User: The target is an integrase DNA-binding domain-containing protein from Pseudomonadota.

Target sequence: MSQKQPTKPLSTKAIEAMEPNSKDRSDTGENTGLRVFCGATGIKTFFYRYSSPVTHKLVQLKIGNFPQTSLSEERVKLQALKQLRQLGRCLATEMKEEKQYKKQEQLQL

Starting nanobody, numbered sequentially along the chain: QVQLQESGGGLVQPGSSLRLSCAASGFTFSRADMHWVRQAPGKGPEWVSIISYDGRRANYATSVKGRFSISRDNPSKTLYLQMNSLRPEDSAVYYCARTSRSRGLLDLLRVLSNYRGQGTQVTVSS

All structures and binding effects here are computed, not measured.

What does S113H in the binder's CDR3 do?

Expert: The modelled interface improves, and S113H enters the working design. Serine hydrogen-bonds to target K77, whereas histidine bonds to the backbone of target Q68 and rests against T69. The longer side chain probably helps by reaching this target loop.

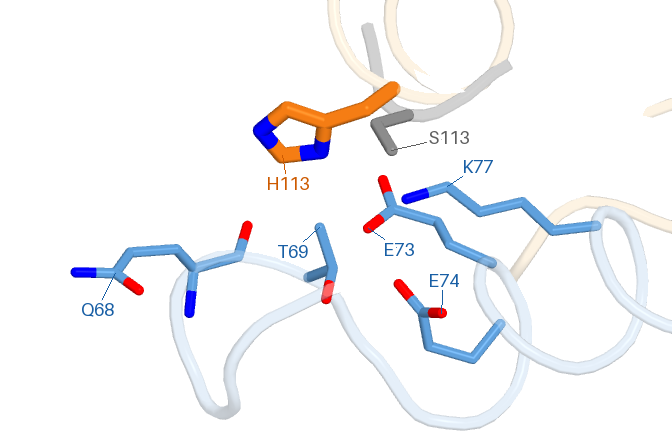
S113H near target Q68, T69 and K77, with the old side chain gray, the new one orange and target residues blue. Dashes in these pictures mark polar contacts in a single prediction; the discussion ignores those that don't recur across predictions.

User: What about S52P in CDR2 with S100R and L112I in CDR3?

Expert: Computed binding drops sharply, so none is kept. Beforehand, S52 touches target L87, the S100 backbone bonds to target R89, and L112 lies against target V76 and K77. The variant cannot be placed reliably, and no single mutation can be blamed.

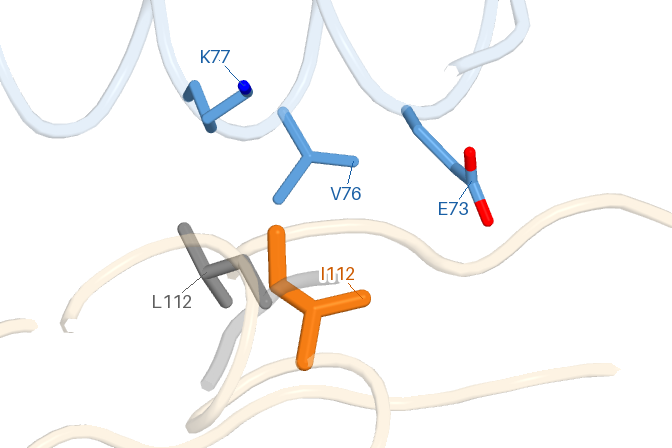
L112I beside target E73, V76 and K77.

User: And D33L in CDR1?

Expert: The calculation strongly disfavors it. Aspartate forms a salt bridge with target R89 and touches L84 and L87, while the leucine variant has no dependable binding geometry. Hydrophobic bulk apparently cannot replace the charge pair, and D33 stays.

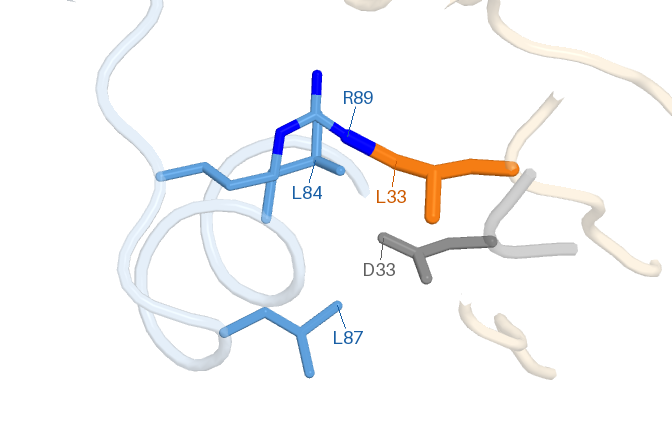
D33L among target L84, L87 and R89.

User: How does R57G in CDR2 fare?

Expert: It is predicted to bind better and is carried forward. Arginine bonds to the backbone of target Q86 and leans on L87, which glycine only grazes. The binder shifts, bringing its Y53 against target R89 and bonding its N59 to the target Q83 backbone, which may account for the gain.

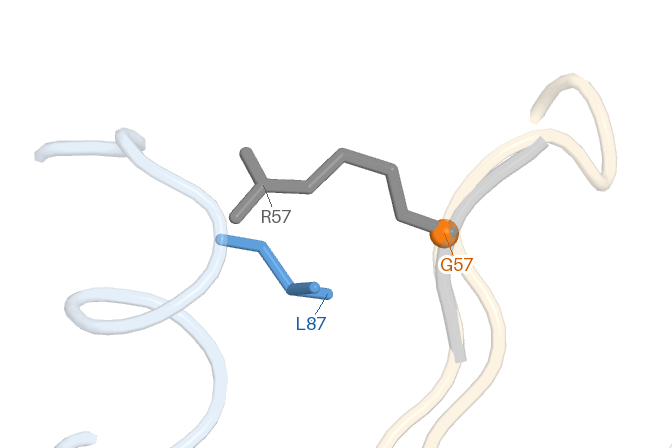
R57G near target L87, with the old binder superimposed on the new pose.

User: What happens with G57R plus S100P and R101Q in CDR3?

Expert: Computed binding goes up, and all three join the working design. The binder shifts again, and R57 regains target Q86 and L87. Where S100 only brushes target L91, P100 bonds through its backbone to target R89. Binder position 101 moves from target E94 and E98 to R89. Proline may stiffen the loop, but this trial cannot divide the credit.

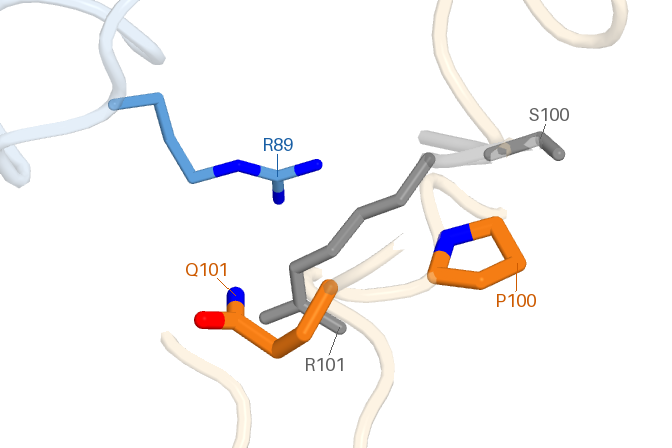
R101Q and S100P near target R89, with the old binder superimposed on the new pose.

User: What does S52N do in CDR2?

Expert: It is predicted to be harmful, so serine stays. Both side chains touch target L87. Binder Q101 loses target R89, but the local contacts offer no clear explanation.

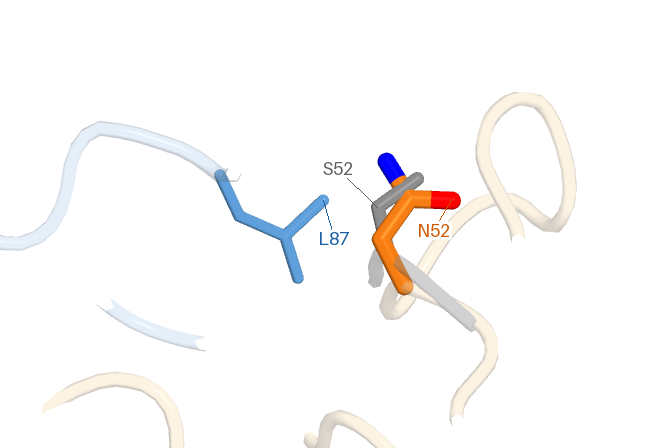
S52N beside target L87.

User: And P100A in CDR3?

Expert: The modelled interface deteriorates greatly, and proline remains. Alanine keeps the backbone bond to target R89, but binder L106 loses target M95, and binder D107 loses its backbone bond to target E98. This suggests that the proline ring shapes the loop farther along.

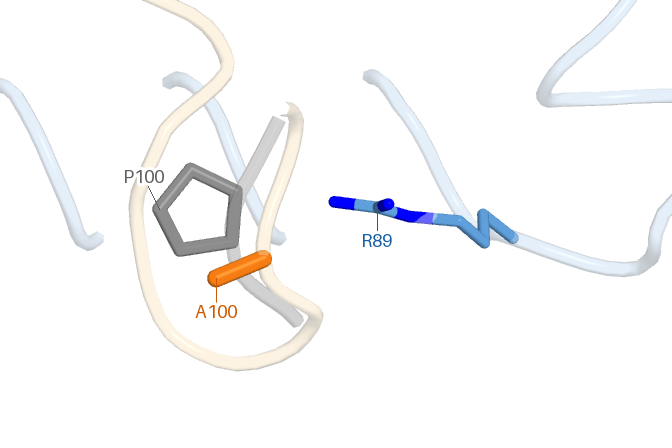
P100A beside target R89.

User: How about R103T in the same loop?

Expert: It is predicted to bind much worse and is dropped. Arginine lies against target E98 and Y101, whereas threonine makes no lasting contact. The short, branched side chain may be unable to reach that helix.

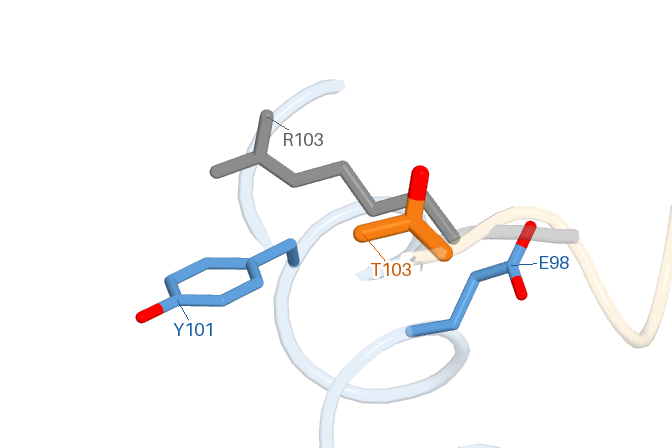
R103T near target E98 and Y101.

User: What about R57F in CDR2?

Expert: The calculation disfavors it, so R57 stays. Phenylalanine touches target Q86 and L87 without arginine's hydrogen bond. Glycine also lacks that bond yet is favored in its own trial, so the likelier problem is the ring disturbing its neighbors: binder I50 loses target L84 and L87.

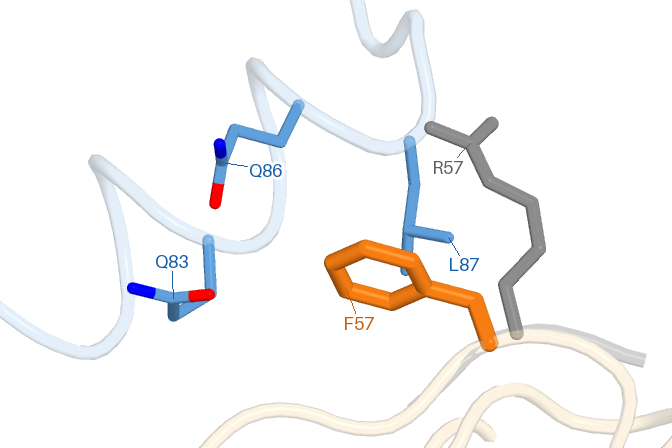
R57F beside target Q83, Q86 and L87.

User: And L105G in CDR3?

Expert: Computed binding falls steeply, and leucine is retained. It nestles against target L91, E94 and M95 and bonds through its backbone to E98. Glycine merely skims M95, probably leaving a hydrophobic patch uncovered and the loop looser.

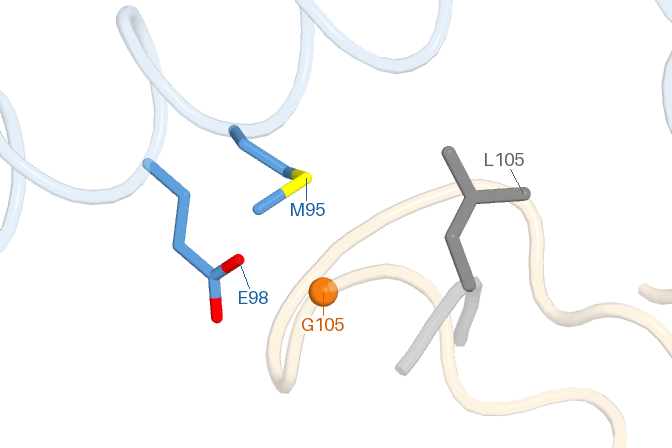
L105G near target M95 and E98, with the old binder superimposed on the new pose.

User: What does R103H do?

Expert: It is predicted to be harmless, with binding about unchanged, so the working design keeps arginine. Histidine preserves the contacts with target E98 and Y101. Since it is usually neutral, a full positive charge seems unnecessary here.

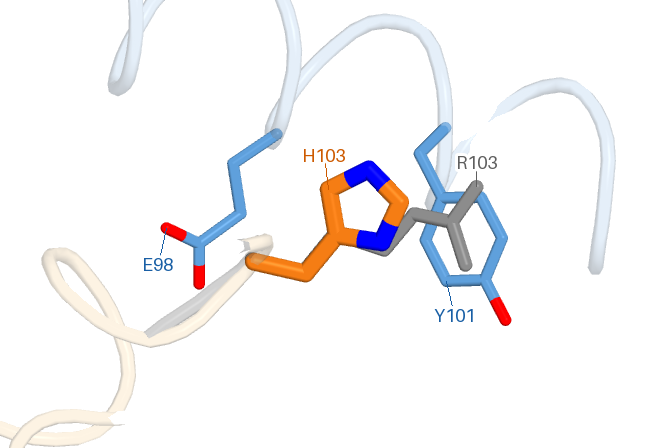
R103H beside target E98 and Y101.

User: How do Q101Y, R103N and H113Y fare together in CDR3?

Expert: They are heavily disfavored by the calculation, and none is adopted. In the working design, Q101 touches target R89, R103 meets target E98 and Y101, and H113 meets target T69. The variant yields no trustworthy placement, leaving the cause unresolved.

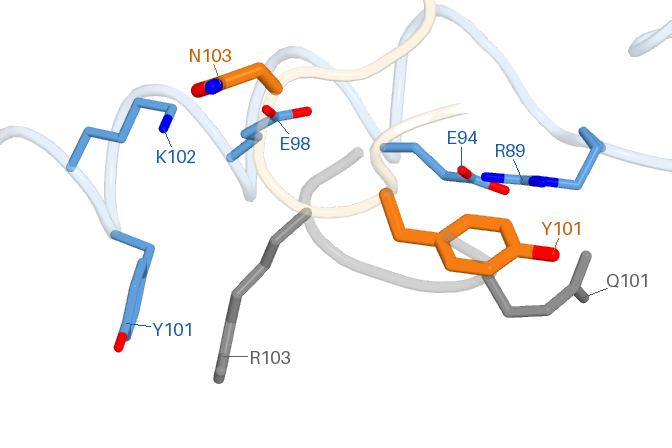
Binder Q101Y and R103N near target R89, E98 and Y101, with the variant superimposed on the earlier pose.

User: And H113L alone?

Expert: The modelled interface deteriorates, so histidine stays. Leucine leaves target T69 for the helical residues E73, V76 and K77. Together with the serine comparison, this suggests that the position is more useful against the target loop.

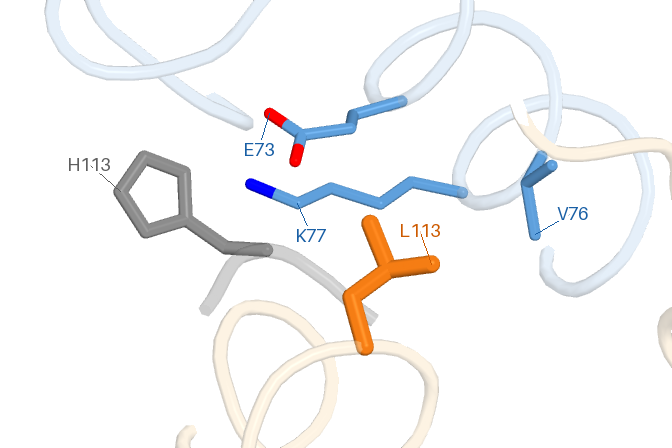
H113L near target E73, V76 and K77, with the old binder superimposed on the new pose.

User: What about G104K in CDR3?

Expert: It is predicted to be very harmful and is set aside. Glycine's backbone bonds to target E98, while lysine finds no stable partner. The binder shifts, and its T99 and P100 lose their backbone bonds to target R89. The loop may need glycine's small size or backbone freedom.

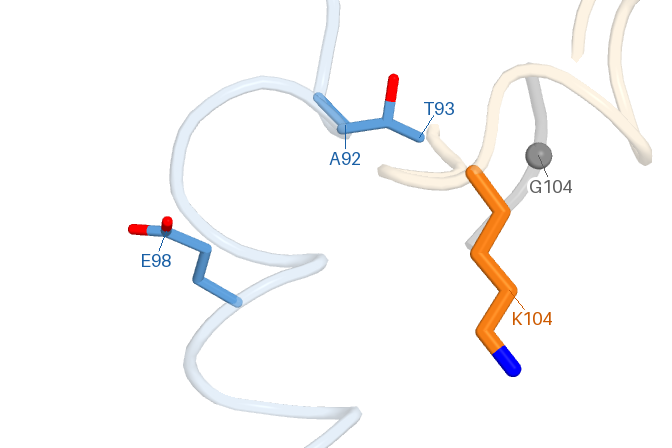
G104K near target A92, T93 and E98.

User: How does R103W fare?

Expert: Computed binding goes far down, and R103 remains. Tryptophan trades target E98 and Y101 for L81 and L84. The binder moves, and its H35 and I50 lose target L84, so the large hydrophobic ring may be displacing existing contacts.

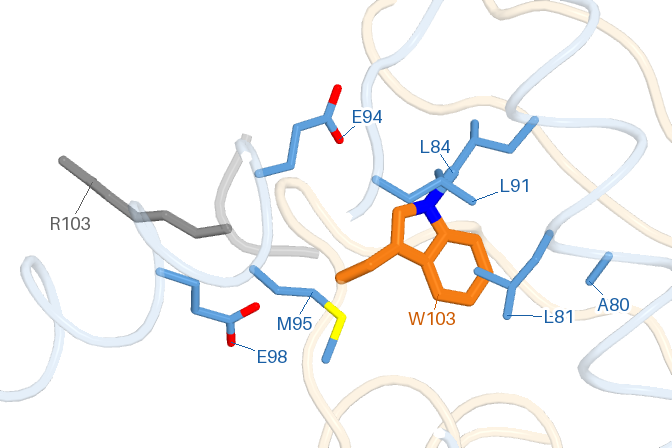
R103W near target L81, L84 and E98, with the old binder superimposed on the new pose.

User: And L106Y in CDR3?

Expert: This variant is predicted to bind worse and is not kept. Both residues touch target M95, E98, K99 and K102 and make a backbone bond to E98. Binder Q101 loses target R89, but the contacts otherwise leave the decline unexplained.

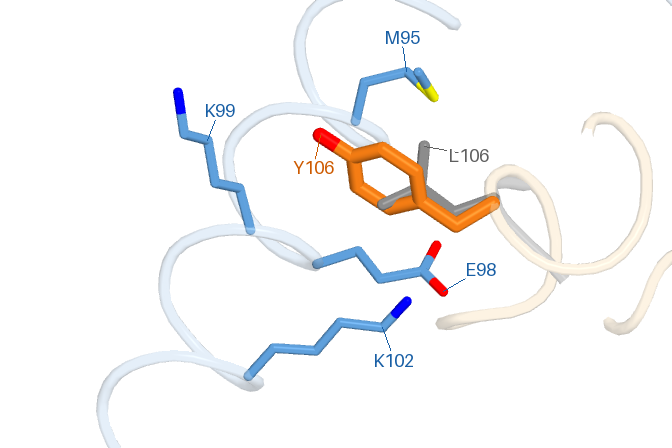
L106Y among target M95, E98, K99 and K102.

User: What does R103M do?

Expert: The modelled interface deteriorates severely, so arginine stays. Methionine hardly reaches target E98 and loses target Y101. Length alone seems insufficient: arginine and histidine both offer a flat, polar group, which threonine and methionine lack, without tryptophan's hydrophobic bulk.

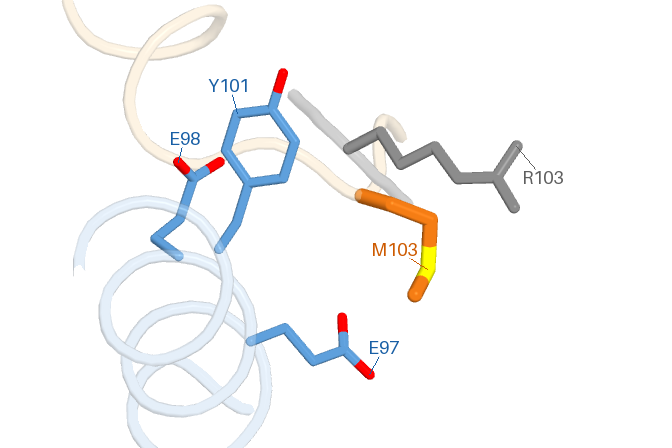
R103M near target E97, E98 and Y101.

User: Which design comes out best, and what does this target want?

Expert: The best carries S100P, R101Q and S113H, with position 57 back to arginine, and is predicted to bind far better than the start.

Its sequence: QVQLQESGGGLVQPGSSLRLSCAASGFTFSRADMHWVRQAPGKGPEWVSIISYDGRRANYATSVKGRFSISRDNPSKTLYLQMNSLRPEDSAVYYCARTPQSRGLLDLLRVLHNYRGQGTQVTVSS

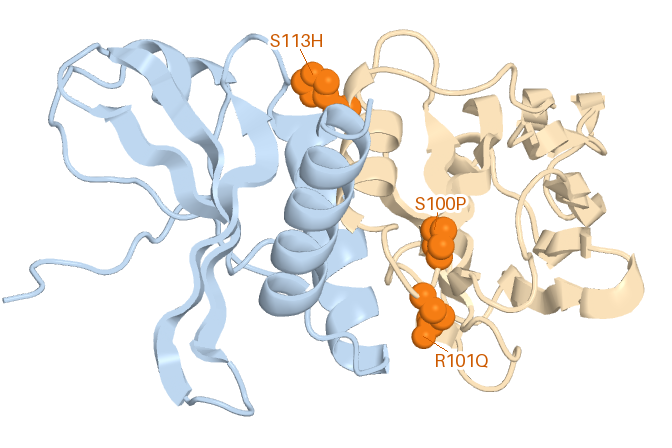
The whole final complex, with the target pale blue, the binder pale orange and side chains that differ from the start as orange spheres.

The predictions favor a binder anchored at target R89 and E98. R89 pairs with an acidic side chain at binder position 33 and bonds to the backbone of binder T99 and P100. E98 holds the binder backbone from G104 through D107, an arrangement that seems best served by proline at 100 and glycine at 104.

Around these anchors, binder W47, I50, L109 and L112 cover the target's helical surface, though no trial tests them singly. The calculation prefers leucines at binder positions 105 and 106, arginine or histidine at 103, serine at 52 and histidine at 113. Position 57 accepts arginine or, in the one setting tried, glycine, but fares worse with phenylalanine.

The predictions argue most strongly against swapping the binder's D33 for a hydrophobic residue, stripping the L105 side chain, replacing P100 or G104, or putting threonine, methionine or tryptophan at 103.